# Shaping a nanobody interface against a PadR family regulator

The target is a PadR family transcriptional regulator from Alphaproteobacteria, possibly a single domain of the protein. The binding site spans helices, neighboring strands and a proline-rich loop.

Target sequence: MARRSNISRQTRTALAALCERPRDWHYGYDLMERTGIASGTLYPMLIRLCDQGNLEARWVPSPHEGRPPRHAYRLTASGLALARDNAPGDAPTPQHSKGFAV

Starting nanobody (VHH): QVQLVESGGGLVQPGGSLRLSCAASGFNIGDSMDNWVRQPPGKGLEWVSGIPPLVSLTTYADSVEGRFTIIRDNDKKMVYLQMTSLKTEDTAVYYCARYHFMNPDSDDYHEGQGTQVTVSS

Predicted complex (target, then binder):
């Protein structure tokens, strides 16, 4: 199965991490740890996904007094489709991929 | 190395306005959020407002939303806090601070020396 050649390997990795638990909100630090992508690469990528309508973000209060709120991310419906179309390795094309968390 | 210097504090009456400035020298951005944090007398630090790197998505503590505006001028390497409708409970030392945006709980952050704001008759 051919992948879209204009989606970078790191973007596919981030999409896969988000798609493992598609209904959960993911913090930037957790995504950095799970993907191994440094913040200087990951943050602009997450912004682009938000600008494209593939990712949504929200502010979550910090549990630590005096610290800024955290930014958390979740795939939109179009982002889920993008993630499924660009899954790492070989992905059959069912309407709903097994192996992703619901 | 980032150095942050606050200015613009002072004495103002309730209902008044004041604009705080934060000058960054030795500037290096990319993954840091620009923030204002305050410490009221006898209390701990309270986060006030922030603006992420690369985007102008501002965010505010509930206690100041609608009254305070954070402004970033990348050309002048300045961050401002425009305060209006000031109340006595806004009395505090105000610090500008940079926290790692993707890991805001990290101890690797920068903070200025602070500027005093006193709201009193």
């Amino acid at each position: 199965m051919a992948r879209r050649s204009n989606i970078s390997r790191q973007t596919r990795t981030a999409l896969a991490a988000l798609c493992e638990r598609p209904r959960d909100w993911h913090y930037g630090y957790d995504l950095m740890e799970r993907t191994g992508i440094a913040s200087g690469t990951l943050y602009p990528m997450l912004i682009r996904l938000c600008d494209q309508g593939n990712l949504e973000a929200r502010w979550v209060p910090s549990p630590h007094e005096g610290r800024p709120p955290r930014h958390a991310y979740r795939l939109t419906a179009s982002g889920l489709a993008l993630a499924r179309d660009n899954a790492p390795g070989d992905a059959p094309t069912p309407q709903h991929s097994k192996g992703f968390a619901v | 190395q980032v150095q942050l210097v606050e200015s613009g504090g002072g004495l103002v009456q309730p209902g008044g306005s004041l604009r705080l400035s934060c000058a960054a020298s030795g500037f290096n951005i990319g993954d840091s959020m620009d923030n204002w944090v305050r410490q009221p007398p006898g209390k701990g630090l309270e986060w006030v407002s922030g603006i992420p790197p690369l985007v102008s998505l501002t965010t505010y503590a509930d206690s100041v939303e609608g009254r305070f505006t954070i402004i970033r001028d990348n050309d002048k390497k300045m961050v401002y806090l425009q305060m209006t409708s000031l109340k006595t409970e806004d009395t505090a030392v105000y610090y500008c601070a940079r926290y790692h945006f993707m890991n805001p709980d990290s101890d690797d952050y920068h903070e200025g020396q602070g500027t005093q704001v006193t709201v009193s008759s």

Every structure and binding effect described here is computed, not measured. Residues are numbered sequentially along each chain rather than by an antibody scheme. All replacements are in the nanobody, and each variant is built on and compared with the working design, the best so far.

## 1. Position 53

Changing proline 53 to phenylalanine ranks better and becomes the working design. Pro53 rests against target Tyr43 and hydrogen-bonds to it through the backbone, whereas Phe53 only grazes it. The benefit may be indirect: binder Asp31 now packs against target Ser39 and Tyr43, and binder Leu45 gains a backbone hydrogen bond with target Gly66.

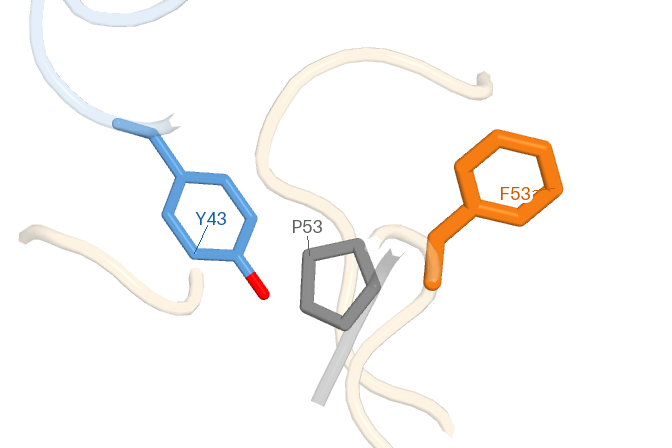
Proline 53 to phenylalanine is shown beside Tyr43, with the old side chain gray, the new one orange and target residues blue. Here and below, any dashes link polar atoms that lie close in one sampled model; some don't hold up in repeat predictions, and the text doesn't count them.

## 2. Positions 101 and 103

Phenylalanine 101 to proline, with asparagine 103 to aspartate, ranks far lower. Beforehand, Phe101 lies against target Tyr43, Trp59 and His71, and Asn103 against target Tyr29. The variant cannot be placed reliably, so blaming the lost ring or proline's constrained backbone is only an inference.

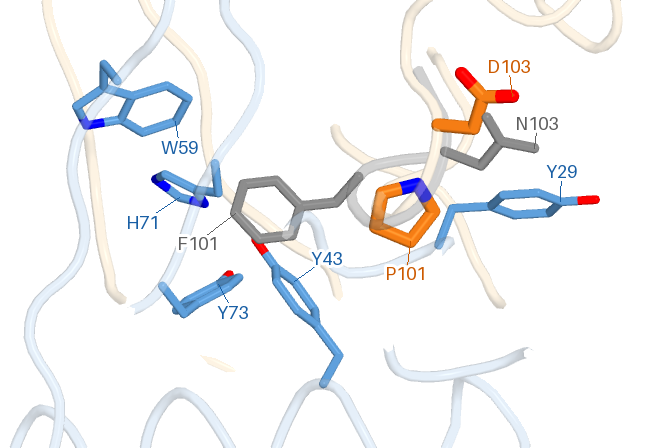
Phenylalanine 101 to proline and asparagine 103 to aspartate appear with target Tyr29, Tyr43 and Trp59.

## 3. Positions 101 and 103

With phenylalanine 101 to valine and asparagine 103 to aspartate, predicted affinity decreases sharply. Val101 reaches target Tyr43 but not Trp59 or His71, while Asp103 still meets target Tyr29. Valine is probably too short to bridge the surrounding rings.

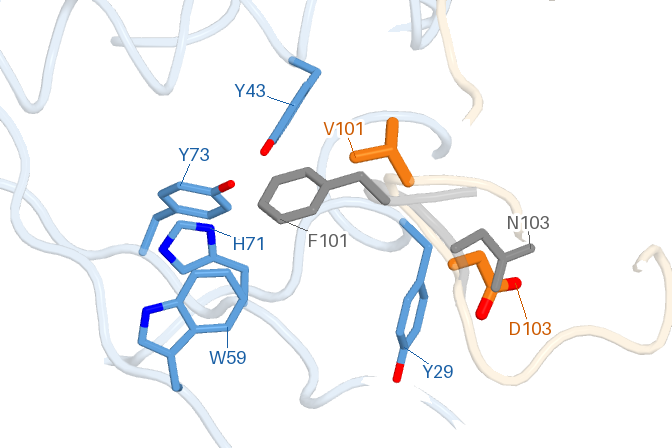
Phenylalanine 101 to valine and asparagine 103 to aspartate appear with target Tyr29, Tyr43 and Trp59.

## 4. Positions 33 and 103

Combining methionine 33 to tyrosine with asparagine 103 to aspartate is predicted to boost binding, and both carry forward. Tyr33 gives up methionine's contact with target Trp59, keeps Pro68 and hydrogen-bonds to the Pro69 backbone, a natural role for a ring with a hydroxyl. Asp103 stays on target Tyr29, and binder Asp105 gains a salt bridge with target Arg70. Neither replacement can be credited alone.

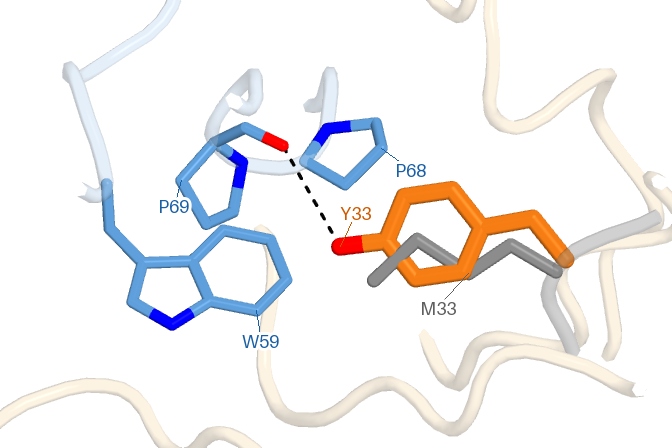
Methionine 33 to tyrosine is shown with target Trp59, Pro68 and Pro69.

## 5. Positions 52 and 54

Proline 52 to isoleucine plus leucine 54 to isoleucine ranks higher, and both join the working design. Where Pro52 only brushes target Tyr43, Ile52 settles against Tyr43 and Trp59. Ile54 retains leucine's contacts with target Tyr43 and Pro44 and adds Ile47. Together they seem to cover this hydrophobic surface more fully.

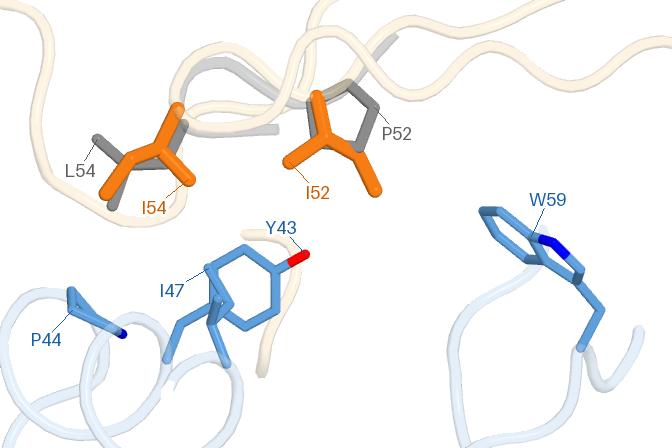
Proline 52 to isoleucine and leucine 54 to isoleucine appear with target Tyr43, Pro44, Ile47 and Trp59.

## 6. Positions 52 and 57

Isoleucine 52 to leucine, with leucine 57 to tyrosine, is predicted to be deleterious. Both positions let go of target Trp59, and Leu52 hardly reaches target Tyr43. Leucine matches isoleucine in size, so branching may matter, although the bulkier Tyr57 could also be responsible.

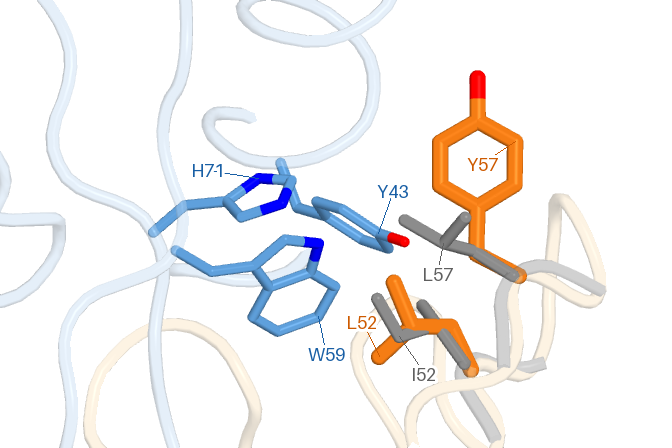
Isoleucine 52 to leucine and leucine 57 to tyrosine appear with target Tyr43, Trp59 and His71.

## 7. Positions 29 and 101

The variant carrying isoleucine 29 to leucine and phenylalanine 101 to alanine ranks worse. Position 29 loses only a marginal contact with target Ser39. Phe101 by now touches target Tyr43, Trp59, Arg70 and His71, and alanine keeps just Tyr43, making this the likelier cause.

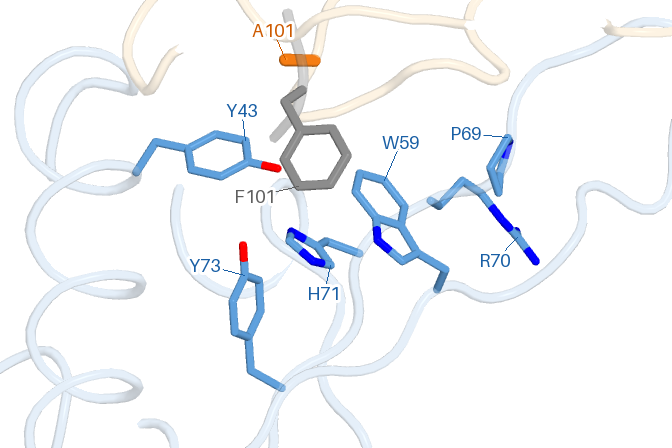
Phenylalanine 101 to alanine is shown with target Tyr43, Trp59, Arg70 and His71.

## 8. Positions 30 and 34

Glycine 30 to aspartate plus aspartate 34 to methionine is predicted to diminish binding. Gly30 skims target Gly40, Tyr43 and Pro44, whereas Asp30 holds no stable contact, nor does either residue at 34. Binder Asp31 loses its packing against target Ser39 and Tyr43, suggesting that its loop shifts.

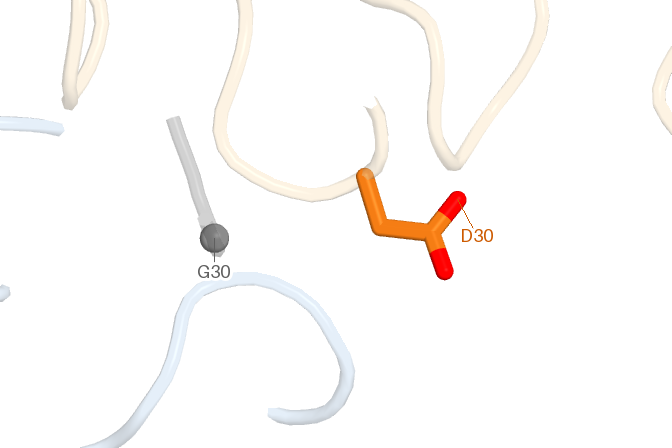
Glycine 30 to aspartate is shown with the old binder overlaid on the new pose and no target residue close enough to draw.

## 9. Positions 30 and 101

Pairing glycine 30 to aspartate with phenylalanine 101 to alanine ranks lower. Asp30 again finds no steady partner, and Ala101 keeps only target Tyr43. Binder Met102 also loses target Leu46 and Tyr73, so the ring may help seat its neighbor.

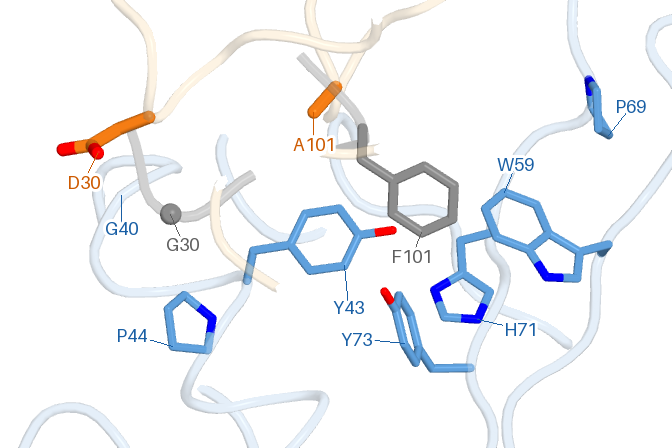
Glycine 30 to aspartate and phenylalanine 101 to alanine appear with target Gly40, Tyr43, Trp59 and His71.

## 10. Position 34

Aspartate 34 to methionine alone ranks worse. Neither side chain steadily touches the target, yet binder Asp31 loses its hydrogen bond to target Ser39 and its packing against Ser39 and Tyr43. Contacts gained elsewhere do not compensate. Asp34 may support the loop's shape.

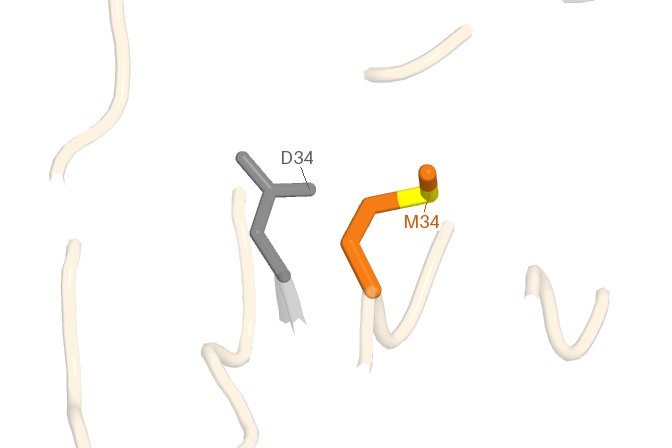
Aspartate 34 to methionine is shown with no target residue close enough to draw.

## 11. Positions 33 and 106

Tyrosine 33 to lysine, with serine 106 to aspartate, is predicted to be strongly deleterious. Both original residues hold the target loop, Tyr33 at Pro68 and Pro69, and Ser106 through a backbone hydrogen bond to Arg67. No trustworthy bound arrangement emerges, so the contacts cannot apportion the loss.

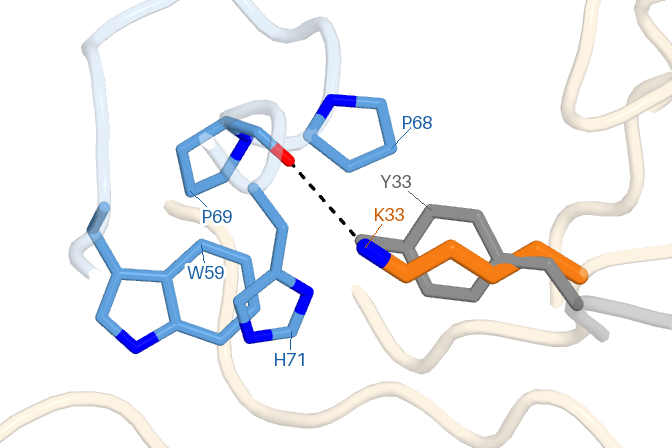
Tyrosine 33 to lysine is shown with target Trp59, Pro68, Pro69 and His71.

## 12. Position 100

On changing histidine 100 to proline, predicted affinity decreases steeply. His100 merely grazes target Ser39, and Pro100 has no lasting contact. However, binder Asp31, Phe101 and Met102 lose interactions with target Ser39, Arg70 and Tyr73, respectively. Proline restricts the backbone and lacks an amide hydrogen, which plausibly distorts this loop.

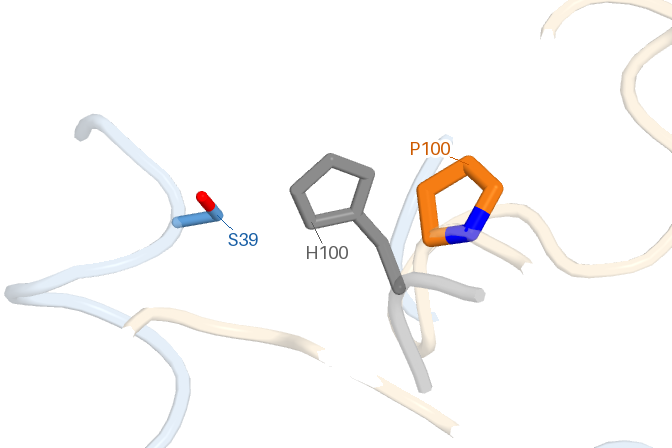
Histidine 100 to proline is shown beside target Ser39.

## 13. Positions 30 and 102

Glycine 30 to aspartate together with methionine 102 to phenylalanine ranks far worse. Met102 nestles among target Gly28, Met32, Ser39, Leu42, Tyr43, Leu46 and Tyr73. Phe102 preserves the backbone hydrogen bond with target Tyr29 but misses Leu46 and Tyr73, perhaps because a rigid ring cannot follow methionine's path. Asp30 may contribute too: it now meets target Gly40, while binder Asp31 loses its hydrogen bond.

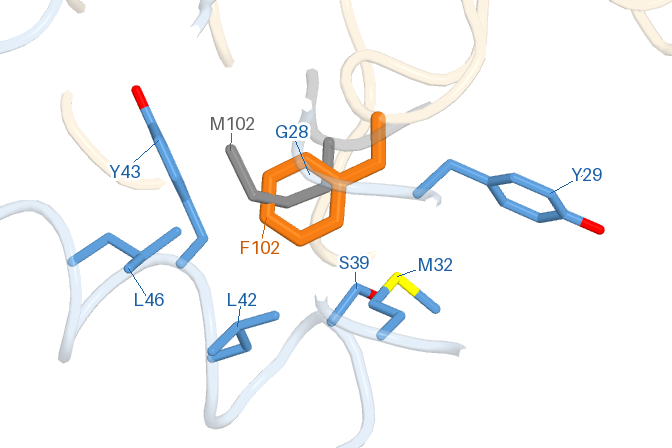
Methionine 102 to phenylalanine is shown with target Tyr29, Met32, Leu42, Tyr43 and Leu46.

## 14. Position 56

Serine 56 to asparagine ranks lower. Neither residue engages the target consistently. Binder Asp31 and Phe101 lose packing against target Ser39 and Arg70, respectively, but the contacts do not show why.

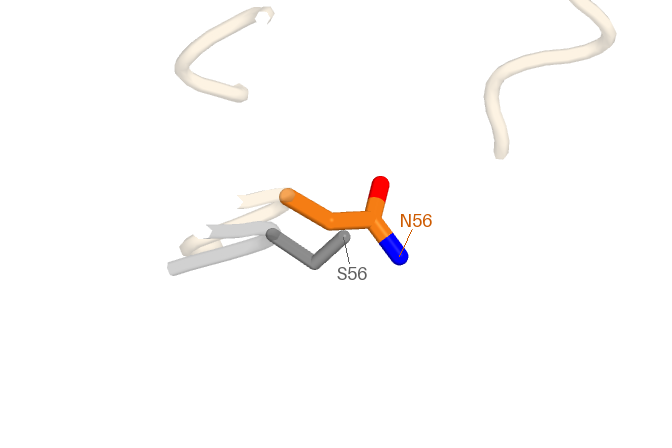
Serine 56 to asparagine is shown with no target residue near enough to draw.

## 15. Positions 54 and 109

Isoleucine 54 to asparagine plus tyrosine 109 to asparagine is predicted to diminish binding greatly. Asn54 gives up target Tyr43, Pro44 and Ile47, and Asn109 scarcely reaches target Arg67, against which the tyrosine lies. Small polar amides seem poor substitutes for these packing surfaces.

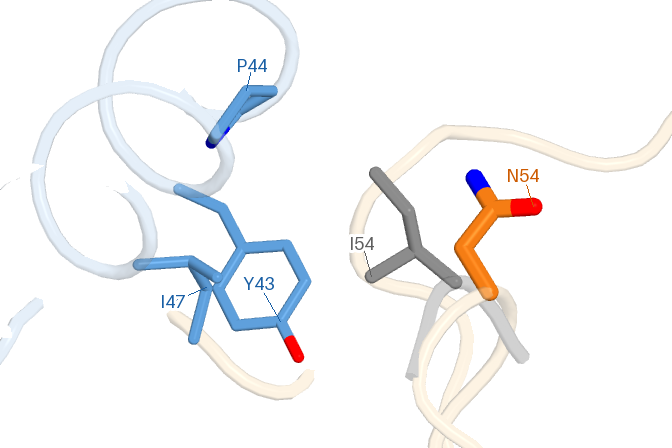
Isoleucine 54 to asparagine is shown with target Tyr43, Pro44 and Ile47.

## 16. Positions 33 and 101

Tyrosine 33 to tryptophan, with phenylalanine 101 to proline, ranks worse. Trp33 keeps target Pro68 and adds Trp59 but forfeits the hydrogen bond to Pro69. Pro101 only skims target Ser39 and Tyr43. The larger ring at 33 apparently cannot offset these losses.

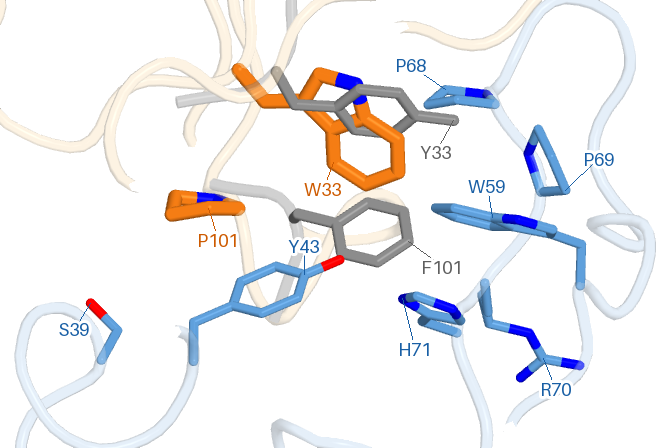
Tyrosine 33 to tryptophan and phenylalanine 101 to proline appear with target Tyr43, Trp59, Pro68 and Pro69.

## 17. Position 101

Phenylalanine 101 to alanine by itself is predicted to be deleterious. Contacts with target Trp59, Arg70 and His71 disappear, and binder Asp31 and Ile54 slip off target Tyr43. This isolates the ring's contribution and suggests that it also organizes the surrounding packing.

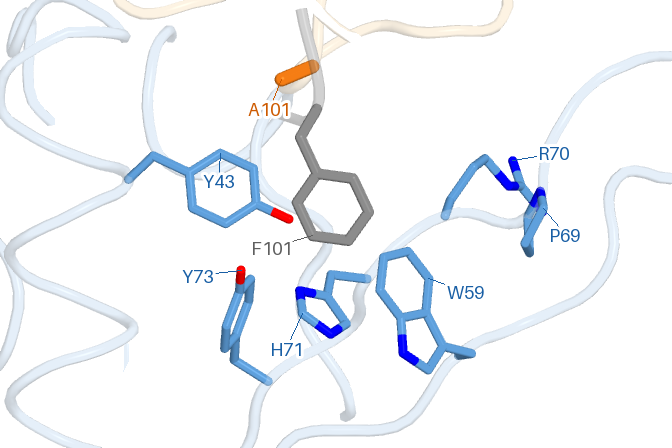
Phenylalanine 101 to alanine appears among target Tyr43, Trp59, Arg70 and His71.

## What this target wants

The best design is variant 5, carrying Tyr33, Ile52, Phe53, Ile54 and Asp103. It ranks far higher than the start, and its interface is predicted with confidence.

Final sequence: QVQLVESGGGLVQPGGSLRLSCAASGFNIGDSYDNWVRQPPGKGLEWVSGIIFIVSLTTYADSVEGRFTIIRDNDKKMVYLQMTSLKTEDTAVYYCARYHFMDPDSDDYHEGQGTQVTVSS

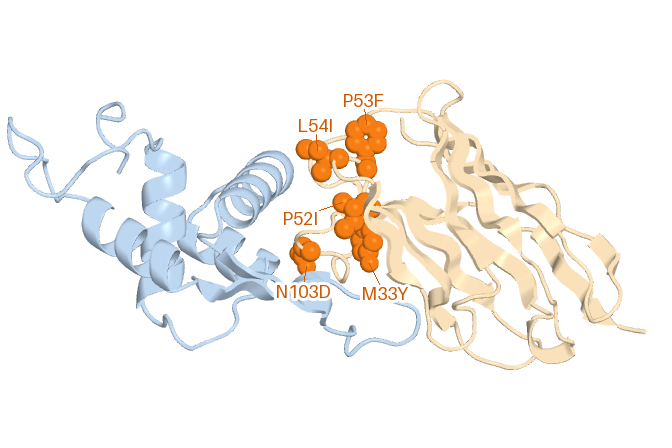
The final complex shows the target in pale blue and the binder in pale orange, with side chains that differ from the start as orange spheres.

The predictions favor hydrophobic coverage around target Tyr43 and Trp59: an aromatic ring at binder position 101, branched isoleucines at 52 and 54, and flexible Met102 in the adjoining pocket. Along the target loop, they favor a hydrogen-bonding ring at binder position 33, packing from binder Trp47, Tyr99 and Tyr109, and an acidic Asp105 opposite target Arg70. Several of these preferences rest on paired replacements or modelled contacts alone.

They disfavor small residues at 101, proline at 100 or 101, and the combinations that put lysine at 33 or asparagine at 54 and 109. They also favor keeping binder Asp34, Ser56 and His100, which make little or no contact themselves but whose tested replacements all loosen binder Asp31 against target Ser39.